# Questions and answers on a nanobody against a PAS domain-containing protein

The target is the PAS domain-containing protein from *Aestuariispira insulae*, and the binder is a nanobody.

Target sequence: MLICDKAIAPQSSINRRVRAYWDSLAKDGLPARRDIEPADIPALLPHIYLVEVSYEPLDFQYRLIGTAIVERSARDYTGTSIRDIPMQAPPSQIWSLYETVATTGQPTCTLIPYRDEKDRFVEKQCLPLSSDGTTIDMLLGSIVFEEERVRFPERNAL

Starting nanobody, the first reference, numbered sequentially along the chain: QVQLVESGGGLVQSGDSLRLSCTASGRSSGFVLMGWYRQAPGKRRELVADISSSGTTSYADSVKGRFTISRDNTKDTVYLQMNSLKPEDTAVYYCNALTLRDDLDYWGKGTQVTVSS

The structures here are computed models, and whether a mutation strengthens, weakens or preserves binding is also judged by computation, not measured.

## CDR3 and the target's arginines

Problem: Any predicted binding penalty from Asp105→Glu, a mutation near the end of the binder's CDR3?

Solution: None, and no bonus either; the design is predicted to bind about as well as the reference, which stays as it is. In the reference, Asp105 hydrogen-bonds to the target's Ser13 and forms a salt bridge with its Arg17. Glu105 keeps the hydrogen bond and rests against Ser13 and Arg151, but the salt bridge is no longer seen. Glutamate carries the same negative charge on a longer side chain, which probably explains why the exchange is tolerated.

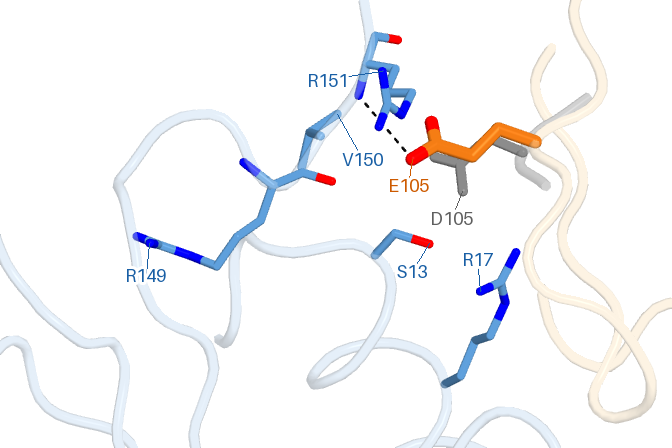
Asp105→Glu in close-up, with the old side chain in gray, the new one in orange and target residues including Ser13, Arg17 and Arg151 in blue. In every panel, a dashed line is a polar contact in that particular model; only those that persist from model to model count as bonds in the text.

Problem: Is it true, as a colleague suspects, that Asp103→Glu, also in CDR3, makes the binder bind more poorly than the reference?

Solution: No, binding is predicted to be comparable, and the reference is again kept. Asp103 has only slight contact with the target's Arg17 and Ala43. In the model of the variant, the backbone of Glu103 hydrogen-bonds to Arg17. Since the side chain does little in either version, its extra length may simply matter little here.

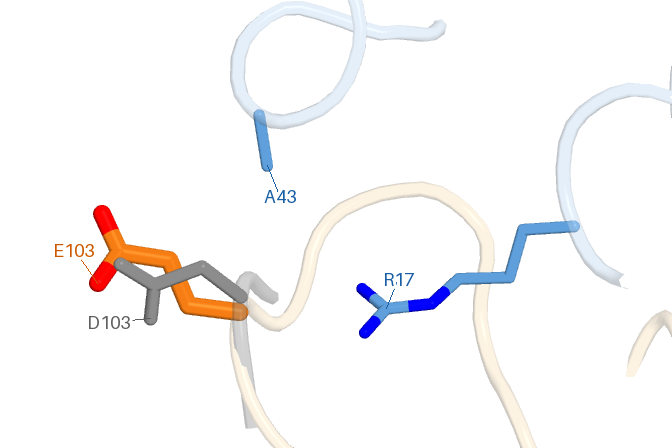
Asp103→Glu in close-up, with the target's Arg17 and Ala43.

Problem: What do Leu98→Arg and Asp103→Asn, made together in CDR3, do to the interaction with the target?

Solution: They are predicted to loosen it severely; the design falls far behind the reference and is dropped. Leu98 normally packs on the target's Arg16 and Arg17, while Asp103 sits lightly by Arg17 and Ala43. With both mutations, the model gives no reliable placement for the binder, so new contacts cannot be read. One likely factor is charge: Arg98 brings a positive side chain towards two positive ones, and Asn103 removes a negative one. The pair does not show which mutation does more harm.

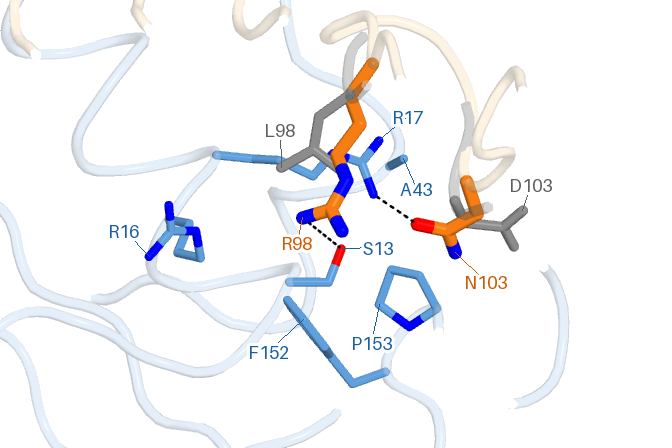
Leu98→Arg and Asp103→Asn in close-up, with target residues including Arg16, Arg17 and Ala43.

Problem: How does Leu104→Pro, in the same loop, fare against the target compared with the reference?

Solution: It is predicted to fare worse, so the reference stands. The backbone of Leu104 hydrogen-bonds to the target's Arg17. Pro104 loses that bond and keeps only marginal contact with Arg17, and the whole binder shifts in the model. Proline is rigid and often disturbs the backbone around it, a plausible reason for the loss.

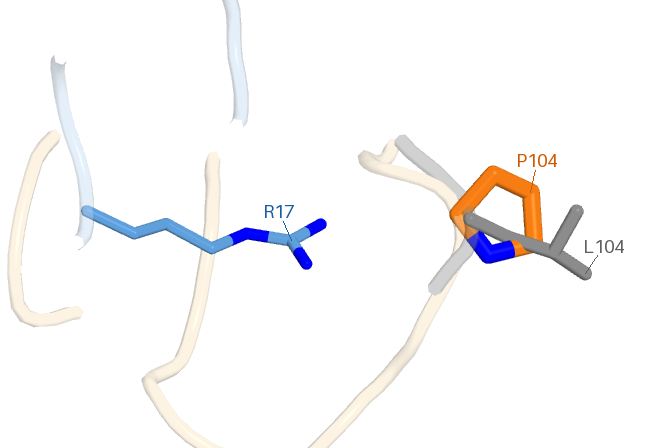
Leu104→Pro in close-up, with the target's Arg17.

## CDR1 and CDR2 beside Ala20 and Asp23

Problem: Does Ser52→Thr, in CDR2, represent a predicted improvement in binding to the target?

Solution: Yes, an improvement, and this design becomes the new reference. Ser52 has only a faint contact with the target's Asp23. Thr52 hydrogen-bonds to Asp23 and also packs on Ala20. Threonine keeps serine's hydroxyl and adds a methyl group, which fits a spot that offers both a polar and a small nonpolar neighbor.

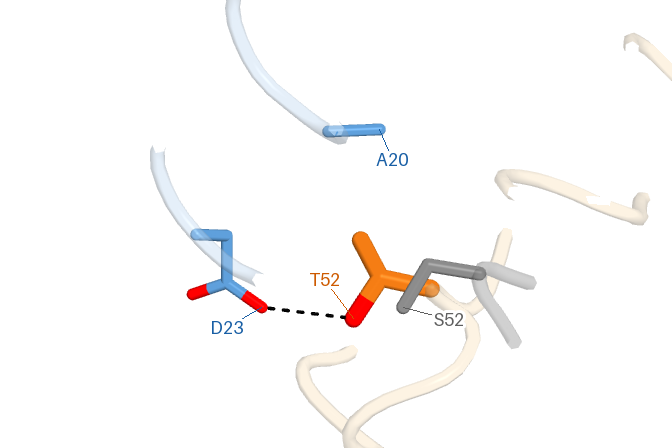
Ser52→Thr in close-up, with the target's Ala20 and Asp23.

Problem: Any predicted binding penalty from Leu33→Ile, in CDR1, now that Thr52 is in the reference?

Solution: Yes, a penalty, and the reference is kept. Leu33 packs on the target's Arg16 and Ala20, and Ile33 packs on the same two residues. The one loss recorded is elsewhere, where the binder's Arg101 no longer packs on the target's Pro42. The contacts do not really explain the result; the different shape of isoleucine, which is equal in size to leucine, may suit the site less well.

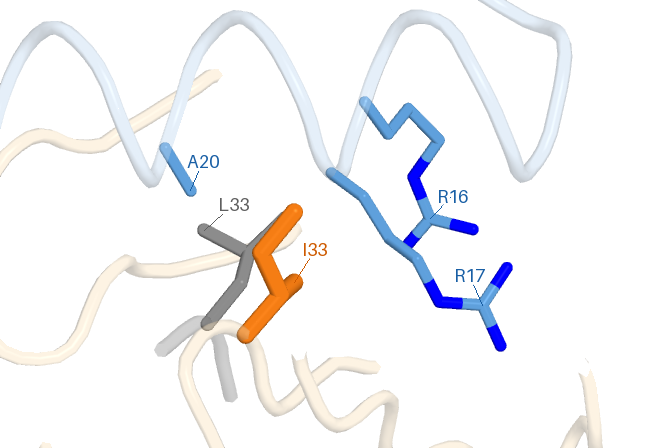
Leu33→Ile in close-up, with the target's Arg16, Arg17 and Ala20.

Problem: Would it be right to say that Ser53→Arg in CDR2, combined with Leu98→Ile in CDR3, binds the target more poorly than the reference?

Solution: Yes, the prediction is much poorer binding, and the design is set aside. In the reference, Ser53 lightly contacts the target's Ser24, and Leu98 packs on Arg16 and Arg17. The variant's binding position cannot be modelled with any certainty, so there are no new contacts to compare. Arg53 is a large, charged replacement and Ile98 a modest one, but neither was tried alone, and the cause stays open.

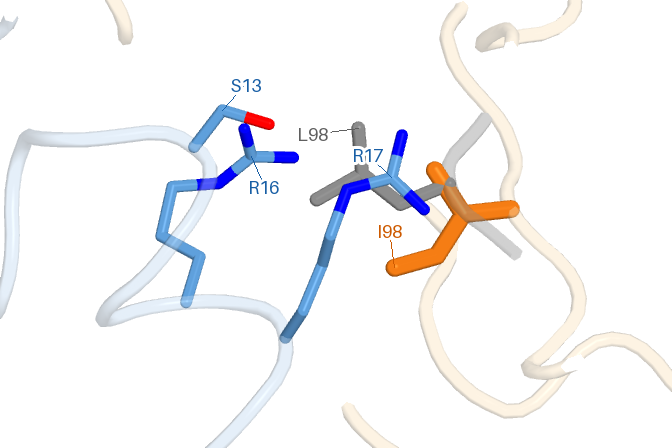
Leu98→Ile in close-up, with the target's Ser13, Arg16 and Arg17.

Problem: What do Ser54→Asn and Ser58→Thr, both in CDR2, do to the interaction with the target?

Solution: They are predicted to tighten it, and the design is carried forward as the new reference. Ser54 hydrogen-bonds to the target's Asp23. The side chain of Asn54 hydrogen-bonds to the backbone of both Asp23 and Ala26, and it packs on Asp23 and Ser24. Residue 58 has no lasting contact with the target before or after, while Arg101 again loses its packing on Pro42. Asparagine's larger polar side chain plausibly accounts for the added contacts, though the two mutations were not separated.

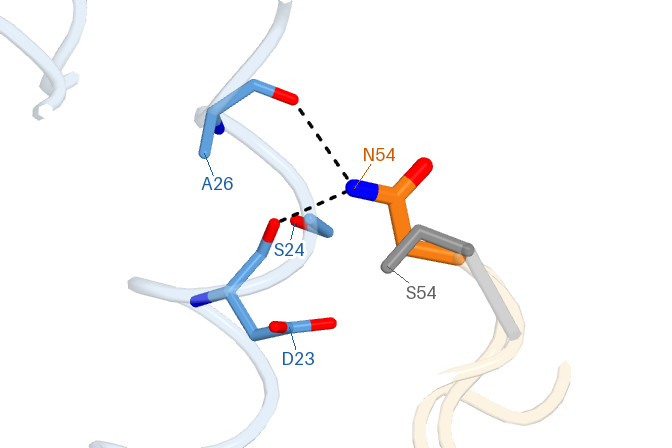
Ser54→Asn in close-up, with the target's Asp23, Ser24 and Ala26.

## CDR3 between Ser13 and Ile41

Problem: How does the design with Val32→Leu in CDR1 and Asp105→Val in CDR3 fare against the target compared with the reference?

Solution: It is predicted to fare far worse, and the reference is unchanged. Val32 packs on the target's Ala20, and Asp105 holds Ser13 by a hydrogen bond and Arg17 by a salt bridge. The variant gives no dependable model of the bound state. Val105 cannot carry the negative charge that faces Arg17, which probably contributes, but the share due to Leu32 is unknown.

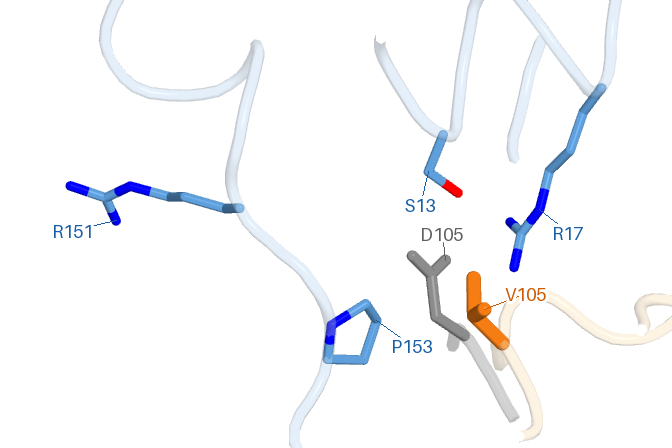
Asp105→Val in close-up, with target residues including Ser13, Arg17 and Arg151.

Problem: Do Arg101→Val and Asp105→Asn, both in CDR3, represent a predicted improvement in binding?

Solution: No, a large regression, so the reference is retained. The side chain of Arg101 hydrogen-bonds to the backbone of the target's Ala39, whereas Val101 has no stable contact with the target. Asp105 loses its hydrogen bond to Ser13 and its salt bridge with Arg17; Asn105 only grazes Ser13, Arg16 and Arg17. Both mutations remove a charge, and both sets of polar contacts disappear, so the loss may come from either or both.

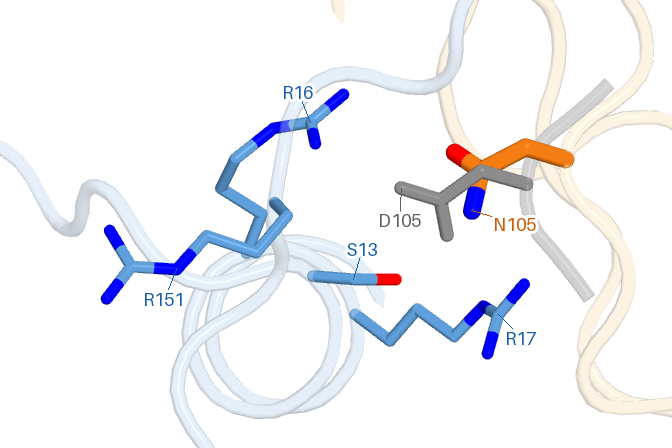
Asp105→Asn in close-up, with the target's Ser13, Arg16, Arg17 and Arg151.

Problem: Any predicted binding penalty from Leu100→Ile, in the middle of CDR3?

Solution: Yes, a penalty, and the reference holds its place. Leu100 packs on the target's Tyr21 and Ile41, and Ile100 does the same. The model even shows an added salt bridge between the binder's Asp105 and the target's Arg16. The listed contacts therefore do not account for the weaker prediction; a poorer fit of the branched side chain is only a possibility.

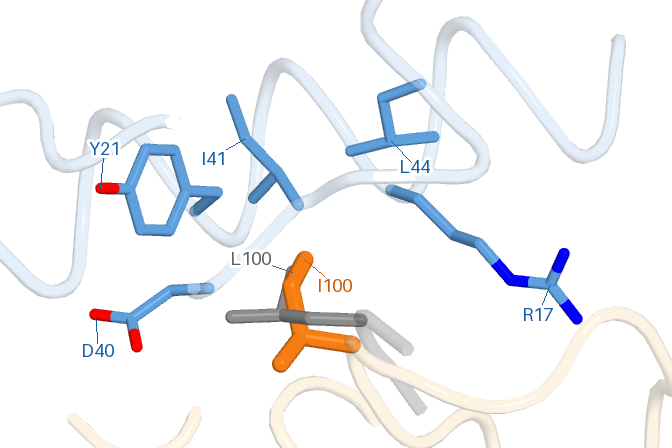
Leu100→Ile in close-up, with target residues including Tyr21, Asp40 and Ile41.

Problem: Does the binder with Leu98→Trp and Asp105→Glu, both in CDR3, bind the target more poorly than the reference?

Solution: No, it is predicted to bind more strongly, and it becomes the new reference. Leu98 packs on the target's Arg16 and Arg17; Trp98 packs on Arg17, Tyr21, Ile41 and Leu44. Glu105 keeps the hydrogen bond to Ser13 and forms salt bridges with both Arg16 and Arg17. Some contacts are exchanged nearby: Leu100 moves its packing from Ile41 to Asp40, and the backbone of Thr99 gives up its hydrogen bond to Arg17. Tryptophan's broad aromatic surface plausibly suits this largely nonpolar patch. Asp105→Glu alone made little difference in the starting binder, which points towards Trp98, but Trp98 was not tested by itself.

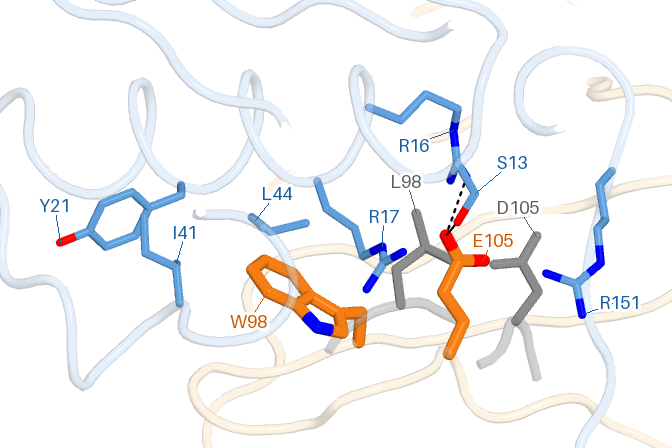
Leu98→Trp and Asp105→Glu in close-up, with target residues including Arg16, Arg17, Tyr21, Ile41 and Leu44.

## Charged positions around the target's Arg16 and Asp40

Problem: What do Arg101→Asn and Asp103→Glu, together in CDR3, do to the interaction with the target?

Solution: They are predicted to loosen it, and the reference is kept. Arg101 forms a salt bridge with the target's Asp40 and a side-chain hydrogen bond to the backbone of Ala39. Asn101 loses both, keeping its packing on Asp40 and a hydrogen bond between the two backbones. Glu103 retains the backbone hydrogen bond to Arg17 but not the packing on Ala43, and Trp98 loses its contacts with Tyr21 and Ile41. Asparagine has no charge to pair with Asp40, a likely part of the loss, though the pair was not split.

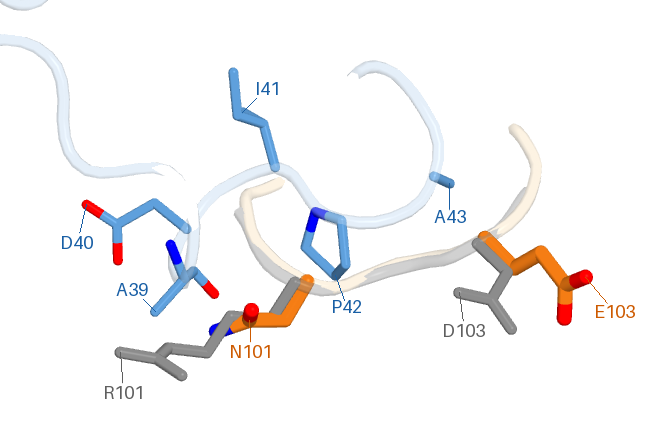
Arg101→Asn and Asp103→Glu in close-up, with target residues including Ala39, Asp40 and Ala43.

Problem: How does the design with Leu33→Val in CDR1 and Glu105→Asp in CDR3 fare compared with the reference?

Solution: It is predicted to fare far worse and is not carried forward. Leu33 packs on the target's Arg16, Arg17 and Ala20, while Glu105 binds Ser13, Arg16 and Arg17. The variant cannot be placed on the target with confidence. Val33 offers less nonpolar surface and Asp105 a shorter reach, so either may contribute. Asp105 served well enough in earlier references, but those had Leu98 rather than Trp98.

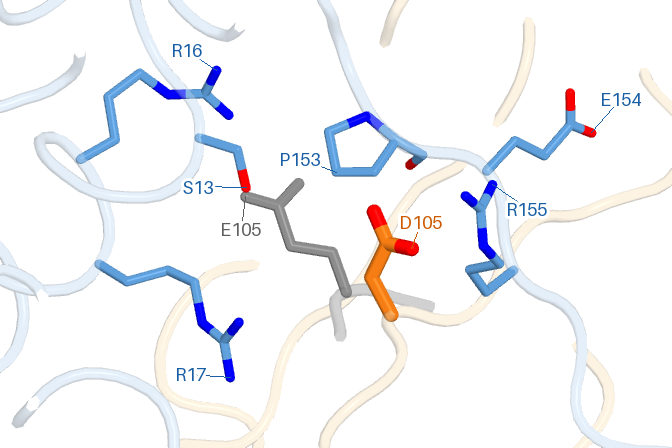
Glu105→Asp in close-up, with target residues including Ser13, Arg16 and Arg17.

Problem: Do Asp50→Glu in CDR2 and Glu105→Ile in CDR3 represent a predicted improvement in binding?

Solution: No, a regression, and the reference remains in place. Glu50 keeps the salt bridge that Asp50 makes with the target's Arg16. Ile105 still packs on Arg17 but loses the hydrogen bond to Ser13 and the salt bridges with Arg16 and Arg17. Leu33 and Leu47 also lose their packing on Arg16, and Arg45 its salt bridge with Glu154. An uncharged residue facing two arginines is a probable weakness, though Glu50 may share the blame.

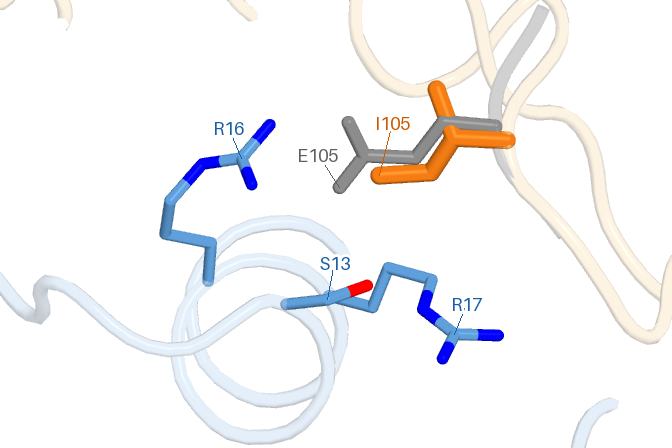
Glu105→Ile in close-up, with the target's Ser13, Arg16 and Arg17.

The best design overall is therefore the one carrying Ser52→Thr, Ser54→Asn, Ser58→Thr, Leu98→Trp and Asp105→Glu, predicted to bind far better than the starting nanobody.

Final sequence: QVQLVESGGGLVQSGDSLRLSCTASGRSSGFVLMGWYRQAPGKRRELVADITSNGTTTYADSVKGRFTISRDNTKDTVYLQMNSLKPEDTAVYYCNAWTLRDDLEYWGKGTQVTVSS

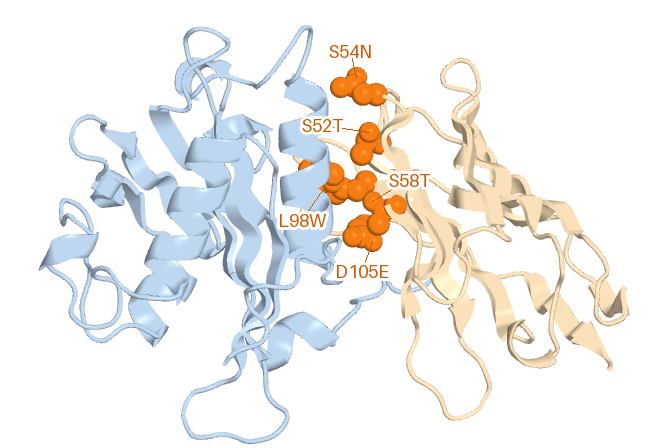
The whole final complex, with the target in pale blue, the binder in pale orange and the side chains that differ from the start shown as orange spheres.

## What this target wants from a binder

The predictions favor a negative side chain at position 105, facing the target's Ser13, Arg16 and Arg17. Aspartate and glutamate rank alike in the starting binder; every design with valine, asparagine or isoleucine there does worse, though always alongside a second mutation. Asp50 adds a salt bridge with Arg16 and is best left alone, since glutamate was tried only in a losing pair.

At position 98, a large aromatic side chain looks favorable, reaching Tyr21, Ile41 and Leu44. Arginine and isoleucine there appear only in pairs that fail badly. Leucine is preferred at 33 and 100, where isoleucine alone is predicted to weaken binding despite similar contacts.

In CDR2, small polar side chains suit the edge near Asp23: threonine at 52, and probably asparagine at 54, with Thr56 also hydrogen-bonding to Asp23. At 101, arginine's positive charge suits Asp40, and the designs that replace it fare worse, again in pairs. Position 103 tolerates glutamate in the starting binder, while proline at 104 is best avoided.